# Fitting a minibinder to a PTS EIIB domain

How can a protein grip a surface that mixes exposed backbone and small polar groups with greasy side chains? The polar groups need partners to replace the water they lose, while the hydrocarbon needs a close fit. That is the problem at this site on a PTS EIIB type-2 domain-containing protein from Eubacteriales.

Target sequence: MKRVIIACGSGIATSTIICNGVEKLLEEHGIAHQIVQCSLSEVASQTDNADLIVSSMPIGQDFGIPKVVGMAFLTGIGMEKVKEDILKALA

Starting minibinder, 94 residues: SNYEIKLLSKESFEEDGYKITFYEFQIAKNFYAIVFQFENRLMIIIVFVEKNGKILSVETFRASKELDDKEVEKLVLEVIVNAKELQEFVKKYQ

Co-folded model of the target and the binder:
């Protein structure tokens, strides 16, 4: 069971798009997962037992787990690299 | 009628050497525009989306200069006014 934090600093639509994209990717690859959505300020309190952070923008703080910026789910630019980075981080 | 869009958030960050200003606007109850302005590339991407995460369109613009907040808002409104499908979506959610 992989625990993934979806962290966004903006409103509902942004977080929903990124969350939907990550869930679809993990389902397509048969990866058992649990999604936790939170604000960027809440990330530090959510990192216990988390395997990956996917965020709407870069997070400078190091939490000891992989971080991926998921802007590609919104723009479509660099989608294959973002998907590869996510899958690698959860391998 | 007049489109009264609301700025919900504005953030600036750097990614892969690009300085990006990110906006989220609410256009109607369940209809949003997400804007990425890429500083130094004079490029703007506007993503029109429903609250449920369904992307309705992605529009890319080359700008002659970096736009301020009012100019970004004006661009969003201009795209809506010139796109029949987006106008119908605004009516649906008014």
């Amino acid at each position: 069971m992989k625990r993934v934090i979806i962290a966004c600093g903006s409103g509902i639509a942004t977080s929903t798009i990124i969350c939907n994209g990550v869930e679809k990717l993990l389902e397509e690859h048969g990866i058992a997962h649990q999604i936790v959505q939170c604000s960027l300020s809440e990330v530090a309190s959510q990192t216990d037992n988390a395997d990956l952070i996917v965020s709407s923008m870069p997070i400078g703080q190091d939490f000891g787990i992989p971080k991926v910026v998921g802007m590609a789910f919104l723009t479509g630019i660099g989608m294959e690299k973002v998907k590869e980075d996510i899958l690698k981080a959860l391998a | 009628s007049n489109y009264e869009i609301k700025l919900l958030s504005k953030e600036s960050f750097e990614e892969d050497g690009y300085k990006i200003t990110f906006y989220e606007f609410q256009i109607a109850k369940n209809f949003y525009a997400i804007v990425f302005q890429f500083e130094n590339r004079l490029m703007i991407i506007i993503v029109f989306v429903e609250k449920n995460g369904k992307i309705l369109s992605v529009e890319t613009f080359r700008a002659s200069k970096e736009l301020d907040d009012k100019e970004v808002e004006k661009l969003v409104l201009e795209v809506i006014v010139n796109a029949k499908e987006l106008q119908e979506f605004v009516k649906k959610y008014q």

Every structure and outcome here is computed, and none is measured. The binder lays its strands across the target's Gly9–Ser10–Gly11 loop, the helix from Ile12 to Asn20, and a neighbouring patch that includes Met57, Pro58, Val69, Met71, Leu74 and Thr75. Each mutant is made from the incumbent, the best design so far, and compared with it. Substitutions always refer to the binder.

## 1. Glu11Ile/Tyr32Ser

Glu11, on the binder's first strand, packs against target Met57, and Tyr32, on the third, against target Ala13. For this pair, the predicted binding verdict is neutral, so the starting design stays.

Ile11 still meets Met57, but Ser32 has no steady partner, and binder Glu24 and Lys51 lose contacts around the start of the target helix. Neither original side chain seems essential here, although opposing effects could be cancelling.

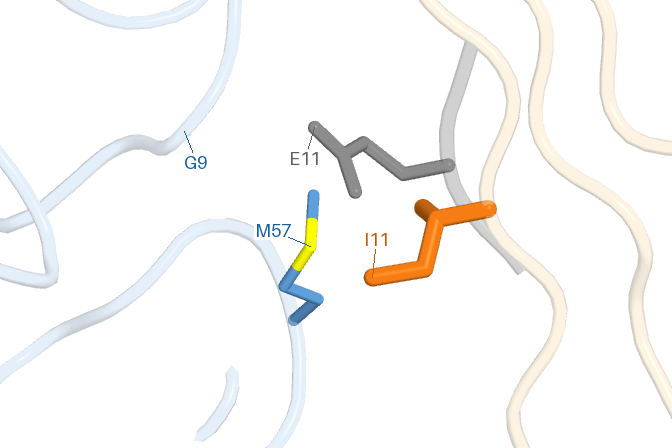
Glu11Ile near target Gly9 and Met57, with the old side chain gray, the new one orange and target residues blue. These views use one predicted model apiece and draw its polar contacts as dashes; the text goes by what most predictions agree on, which may be fewer bonds.

## 2. Glu24Asp

On the second strand, Glu24 packs against target Gly11 and hydrogen-bonds to its backbone and to Thr14. Shortening it brings essentially no predicted change in binding, and the incumbent stands.

Asp24 only grazes target Ser10, Gly11 and Thr14, and binder Lys51 leaves target Ile12. The retained negative charge may compensate, since the exposed amides at the start of a helix favor a nearby anion.

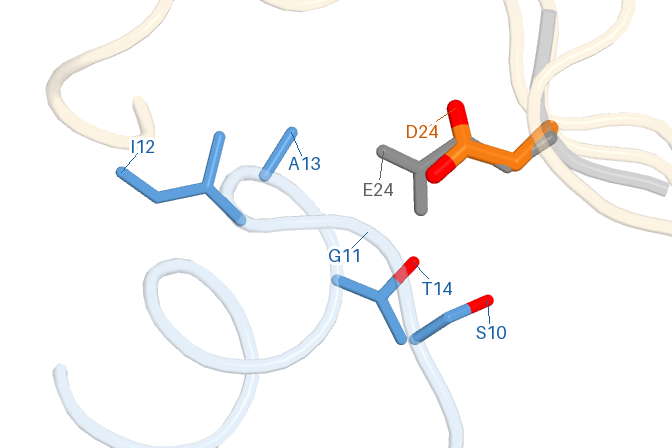
Glu24Asp beside target Ser10, Gly11, Ile12, Ala13 and Thr14.

## 3. Glu14Met

Glu14, on the first strand, just brushes target Pro58. Following Glu14Met, the modelled complex shows about the same binding, and the substitution is set aside.

Met14 finds no steady contact, while binder Glu15 loses target Val69. A hydrophobic side chain presumably offers little without a surface to bury against.

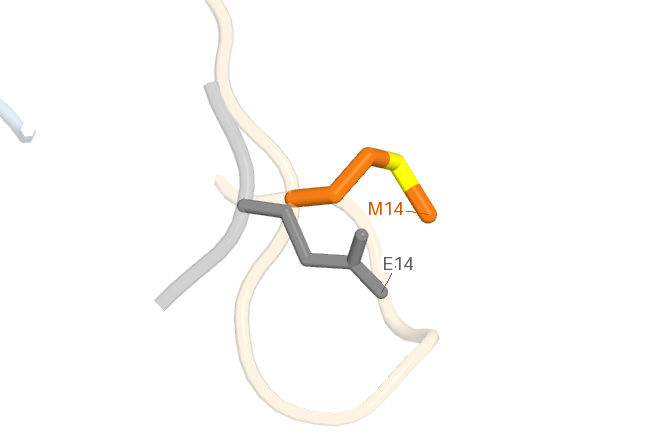
Glu14Met, with no target residue close enough to be drawn.

## 4. Ile55Tyr

Ile55, on the fifth strand, packs against target Ile17. The predicted outcome for Ile55Tyr, relative to the incumbent, is a gain, and this mutant takes over.

Tyr55 keeps Ile17 and adds a hydrogen bond to the backbone of target Leu74. Binder Leu8 gains a backbone hydrogen bond to target Ser10, and binder Glu24 engages target Ala13 and the Thr14 backbone, while binder Glu15, Ile20 and Val49 lose packing contacts. The benefit may come from both the hydroxyl-tipped ring and this wider resettling.

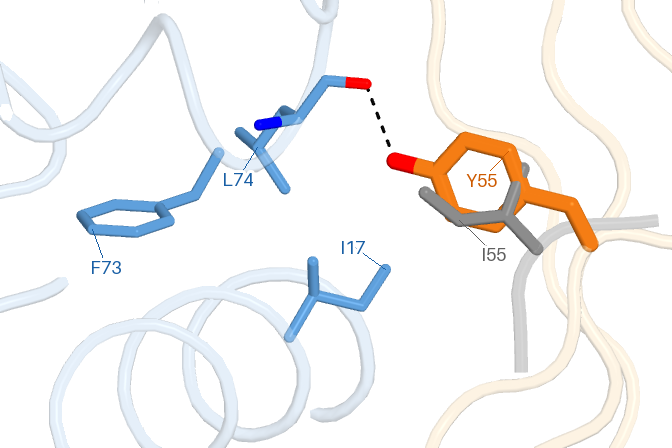
Ile55Tyr with target Ile17, Phe73 and Leu74.

## 5. Glu11Asp

In the new incumbent, first-strand Glu11 packs on target Met57 and hydrogen-bonds to target Ser56 and the Gly9 backbone. The model estimates that Glu11Asp leaves binding about unchanged, so Glu11 remains.

The shorter acid keeps the packing but neither hydrogen bond. Those bonds therefore appear dispensable, which agrees with the earlier tolerance of isoleucine.

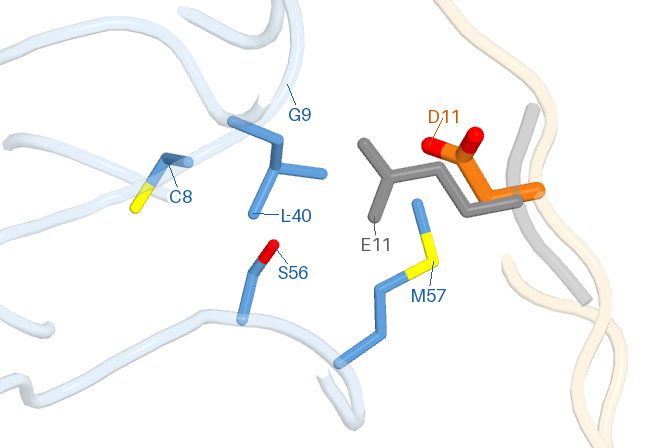
Glu11Asp among target Cys8, Gly9, Leu40, Ser56 and Met57.

## 6. Val49Ile

Val49, on the fourth strand, rests against target Ala13 and Thr16. The computed binding verdict on Val49Ile is unfavorable, and valine is kept.

Ile49 touches only Ala13, and binder Tyr55 loses target Ile17. The extra carbon may hold the sheet slightly off the helix, costing more packing than it supplies.

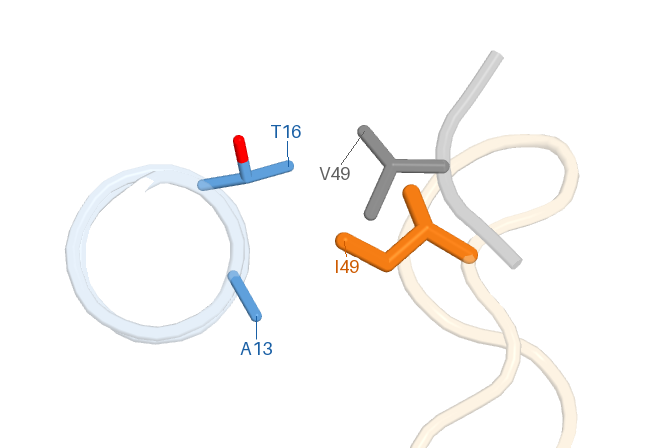
Val49Ile against target Ala13 and Thr16.

## 7. Ser12Ala/Val49Ser

First-strand Ser12 makes only glancing contact with target Met57, while fourth-strand Val49 packs on target Ala13 and Thr16. The predicted change in binding is a large decrease, and both substitutions are dropped.

The model cannot place this mutant with confidence. Replacing valine with a small polar residue plausibly weakens packing on the helix, but the effect cannot be separated from that of Ser12Ala.

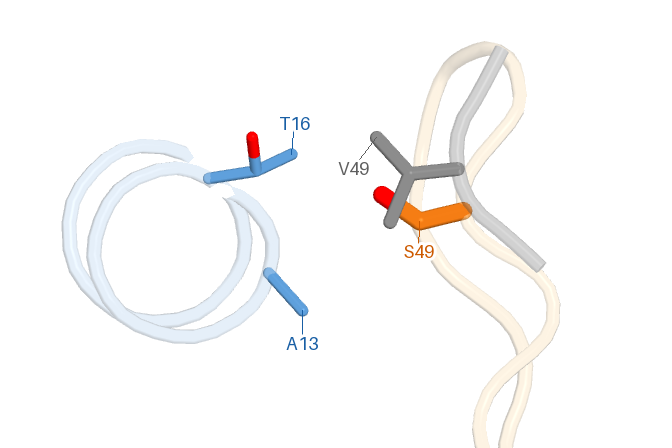
Val49Ser with target Ala13 and Thr16.

## 8. Tyr32Arg

The third-strand ring of Tyr32 now lies on target Ile12 and Ala13. With arginine there, the complex is predicted to show severely impaired binding, so tyrosine stays.

No reliable binding arrangement emerges. Serine was tolerated here, albeit in a double mutant of the starting design, so losing the ring may not be the whole explanation. A long cation probably suits the partly positive start of the target helix poorly.

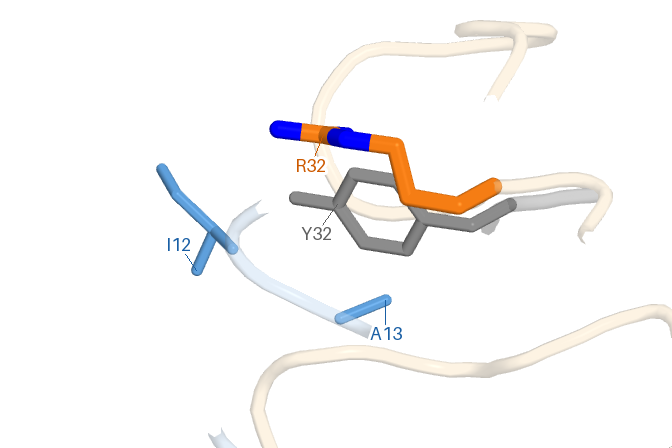
Tyr32Arg next to target Ile12 and Ala13.

## 9. Glu11Lys

This substitution reverses the charge of Glu11, which contacts target Gly9, Ser56 and Met57 from the first strand. Against the incumbent, the computed outcome is a heavy loss, and the mutant is discarded.

Its position on the target is uncertain. Since isoleucine and aspartate were accommodated, the likelier problem is lysine's positive charge or length, rather than the missing glutamate.

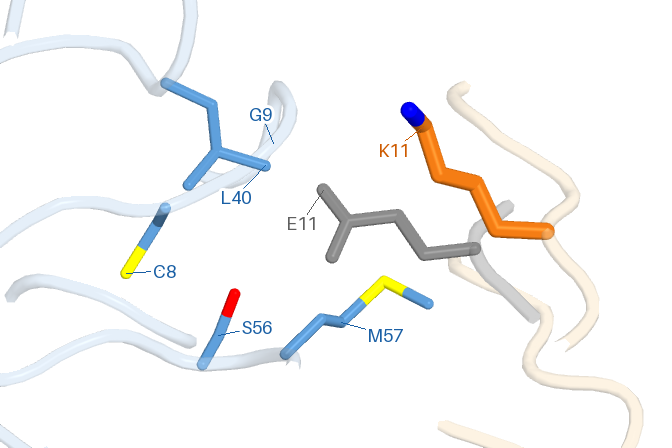
Glu11Lys among target Cys8, Gly9, Leu40, Ser56 and Met57.

## 10. Glu24Ser

Second-strand Glu24 now packs on target Gly11, Ile12 and Ala13, and hydrogen-bonds to the backbone of Ile12, Ala13 and Thr14 as well as to the Thr14 side chain. The model estimates that Glu24Ser sharply diminishes binding, and the incumbent holds.

The mutant has no dependable docking geometry. Glutamate appears to cap the helix, accepting hydrogen bonds from amides that lack partners within it. Serine has neither the reach nor the charge, whereas the aspartate tolerated earlier kept the charge.

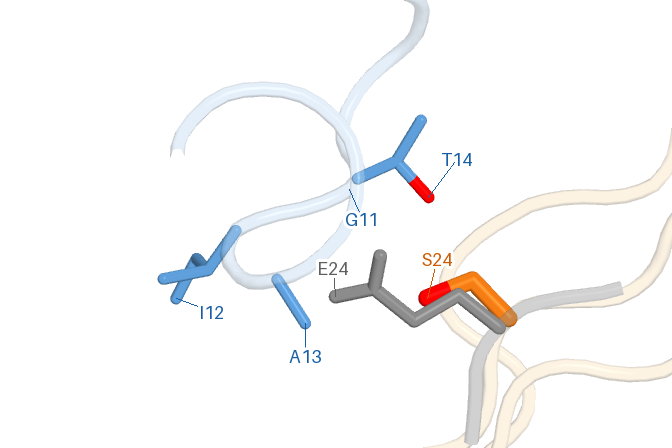
Glu24Ser laid onto the earlier design's pose, with target Gly11, Ile12, Ala13 and Thr14.

## 11. Ile34Val

Ile34, on the third strand, packs against target Ala13. For Ile34Val, the predicted verdict on binding is unfavorable, so isoleucine is retained.

The complex is no longer modelled with confidence. Alanine protrudes very little, so the binder may need isoleucine's extra carbon to fill the space beside it.

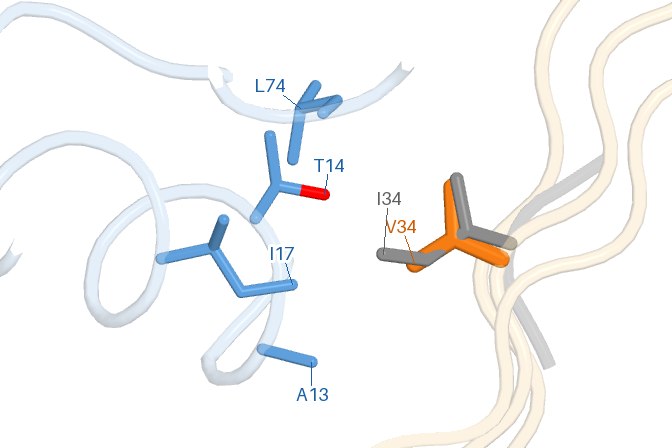
Ile34Val near target Ala13, Thr14, Ile17 and Leu74.

## 12. Glu24Val

Valine replaces the second-strand glutamate that hydrogen-bonds to the backbone of target Ile12, Ala13 and Thr14. The computed change in binding is a steep decrease, and Glu24 stays.

The model finds no convincing placement. Valine's side chain cannot accept hydrogen bonds and would leave those amides unsatisfied. Together with serine and aspartate, it suggests that this position needs a carboxylate.

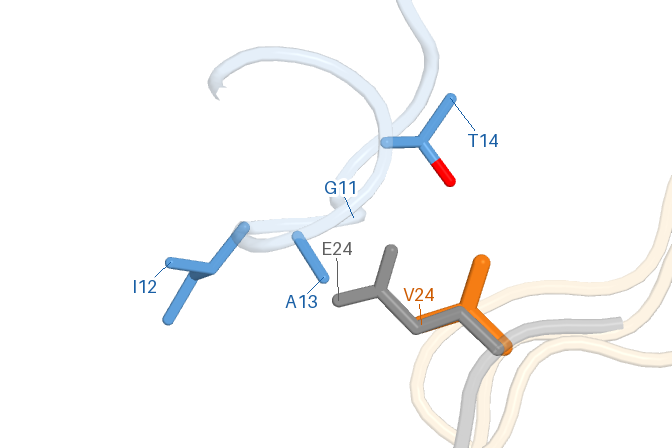
Glu24Val laid onto the earlier design's pose, with target Gly11, Ile12, Ala13 and Thr14.

## 13. Ser12Phe

Ser12 sits on the first strand, scarcely reaching target Met57. After Ser12Phe, the complex shows greatly impaired binding in the prediction, and serine is kept.

There is no trustworthy pose, and so faint an original contact does not explain the loss. The double mutant carrying alanine here also fared badly, so bulk need not be the cause. Serine might matter to the strand's own conformation.

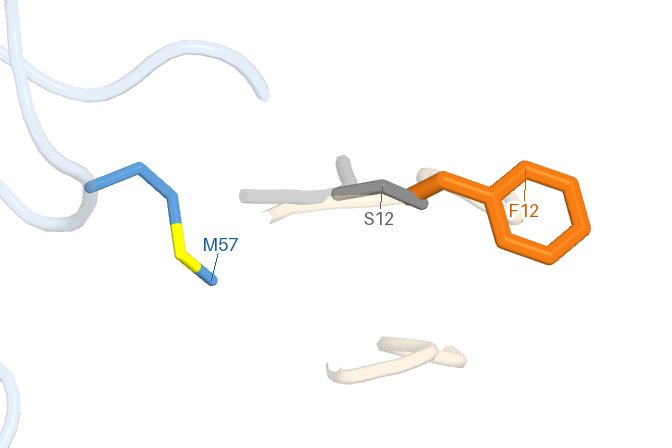
Ser12Phe beside target Met57.

## 14. Asn52Gln

From a binder loop, Asn52 hydrogen-bonds to target Asn20. The predicted outcome of Asn52Gln is a loss relative to the incumbent, which remains in place.

The mutant's docking is unresolved. Glutamine offers the same amide on a longer arm, which may misplace the hydrogen bond. Asparagine also adopts turn conformations more readily, so the loop itself could suffer.

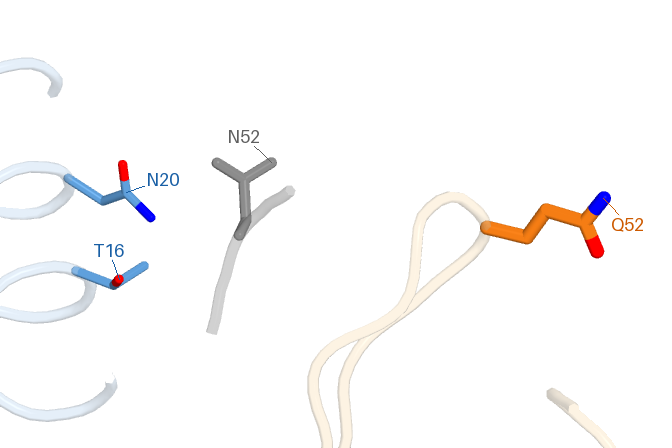
Asn52Gln laid onto the earlier design's pose, with target Thr16 and Asn20.

## 15. Glu15Phe/Arg41Tyr

Neither Glu15, on the first strand, nor Arg41, on the fourth, has a steady target contact in the incumbent. The model estimates that the pair boosts binding, and both substitutions are carried forward.

Phe15 packs on target Pro58, Val69 and Met71, while Tyr41 stays clear of the target. The binder shifts, so that its Ile20, Ile34 and Ile44 gain packing as its Met43, Val47 and Val49 lose some. Covering the hydrophobic patch with a ring is an attractive explanation, but neither substitution is tested alone.

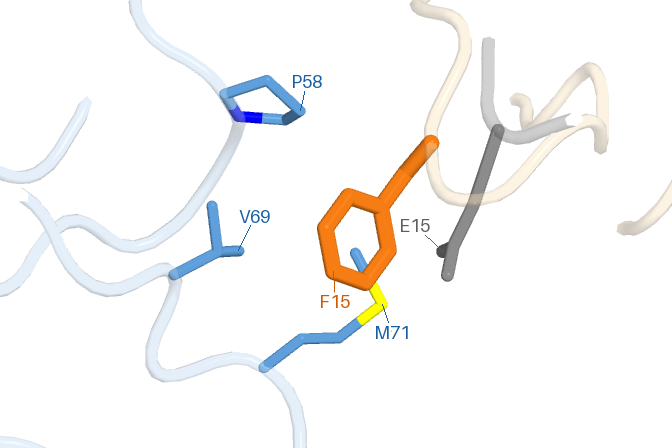
Glu15Phe with target Pro58, Val69 and Met71.

## 16. Lys54Asn

Lys54, on the fifth strand, lightly touches target Asn20. The modelled binding verdict for Lys54Asn is unfavorable, so lysine remains.

Asn54 has no steady target partner. Binder Val49, Lys51 and Tyr55 gain contacts with the helix at target Ile12 and Ile17, while binder Ile34, Ile44 and Ile46 lose target Ala13, Thr75 and Leu74, respectively. The cost may lie in this redistribution, though the contacts do not settle it.

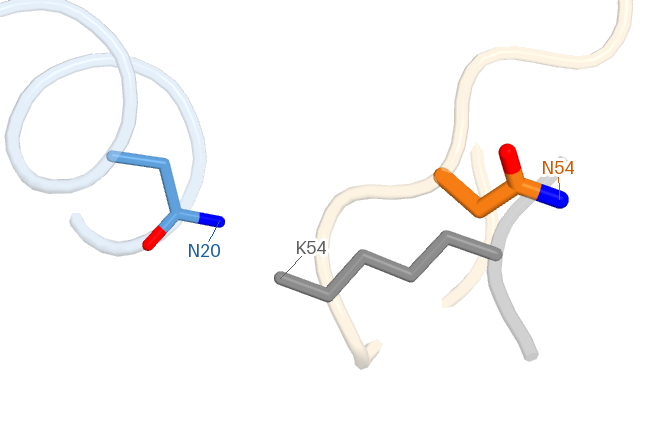
Lys54Asn near target Asn20.

## 17. Phe15Tyr

Phe15 reaches from the first strand to target Pro58, Val69 and Met71. Adding a hydroxyl gives a decrease in predicted binding, and phenylalanine is retained.

Tyr15 keeps the same partners, and binder Tyr55 even gains contacts with target Ile17 and Leu74. However, binder Glu24 loses a hydrogen bond to target Thr14, and binder Ile34 and Phe48 lose packing on the helix. The hydroxyl may sit awkwardly on a nonpolar patch and nudge the whole binder.

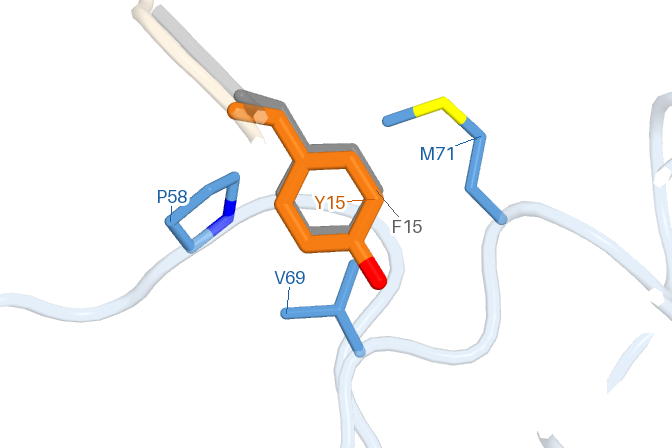
Phe15Tyr against target Pro58, Val69 and Met71.

## 18. Glu11Arg

In this incumbent, first-strand Glu11 simply packs on target Met57. Following Glu11Arg, the predicted complex shows much weaker binding, and the substitution is rejected.

Arg11 keeps Met57, packs on target Gly9 and hydrogen-bonds to its backbone, and binder Ile44 and Glu50 pick up contacts. Yet binder Glu24 loses its packing on target Gly11 and hydrogen bonds to Thr14 and the Ala13 backbone. As with lysine, a long cation seems unwelcome, perhaps because it disturbs the nearby helix cap.

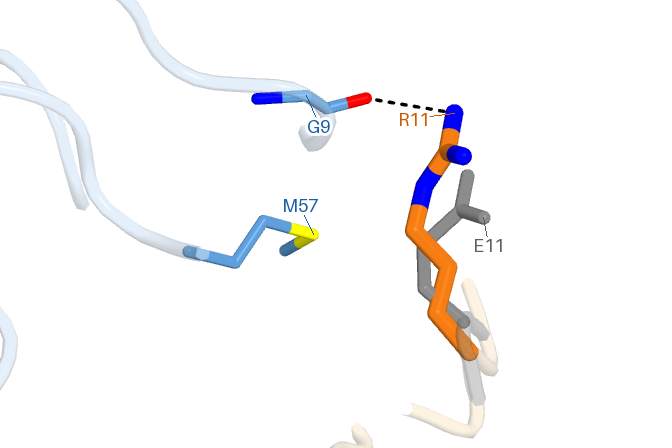
Glu11Arg with target Gly9 and Met57.

## 19. Glu50Ile

Glu50, on the fourth strand, only skims target Thr16. Compared with the incumbent, the computed binding outcome for Glu50Ile is a large gain, and the substitution is adopted.

Ile50 itself makes no steady target contact. Binder Met43 regains target Thr75 and binder Val47 packs on target Ala13 and Ile17, while binder Ile34, Ile44 and Ile46 give up contacts. These exchanges do not clearly explain so large an effect. Isoleucine favors strand conformations and may steady the sheet.

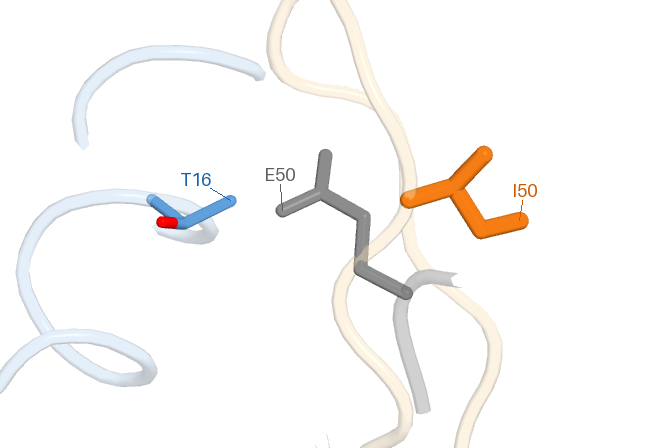
Glu50Ile near target Thr16.

## The resulting design

The best design overall carries Glu15Phe/Arg41Tyr/Glu50Ile/Ile55Tyr. It is predicted to bind far better than the start, with a confidently modelled interface.

Final sequence: SNYEIKLLSKESFEFDGYKITFYEFQIAKNFYAIVFQFENYLMIIIVFVIKNGKYLSVETFRASKELDDKEVEKLVLEVIVNAKELQEFVKKYQ

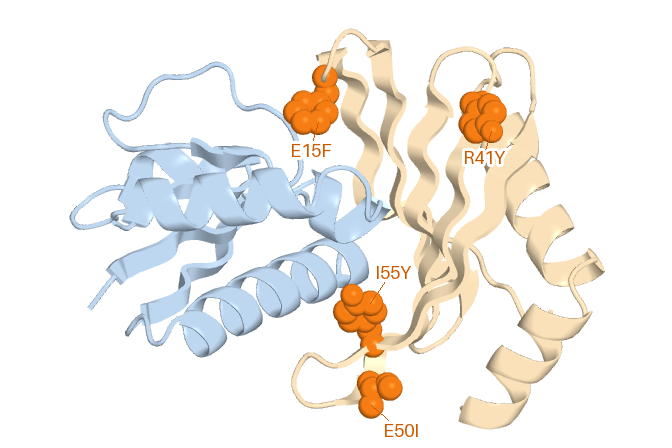
The whole final complex, with the target pale blue, the binder pale orange and side chains that differ from the start as orange spheres.

## What this target wants from a binder

The predictions favor a carboxylate at the start of the target helix, supplied by binder Glu24 to the backbone of Ile12, Ala13 and Thr14. Around it, they favor closely fitted hydrophobic side chains, with binder Tyr32, Ile34, Val47 and Val49 all meeting target Ala13. Binder Tyr55 lies along target Thr16, Ile17 and Asn20, and its early hydrogen bond to Leu74 does not persist.

On the neighbouring patch, the favored design uses nonpolar rings. Binder Phe15 covers target Pro58, Val69 and Met71, while Phe13, Phe22 and Phe36, never varied, extend the packing to target Met57, Leu74 and Thr75. Isoleucine is favored at binder position 50, apparently indirectly.

The predictions disfavor long cations at binder positions 11 and 32, serine or valine at 24, valine at 34, isoleucine at 49 and tyrosine at 15. They also favor keeping binder Ser12, Asn52 and Lys54, whose importance is greater than their modest contacts suggest.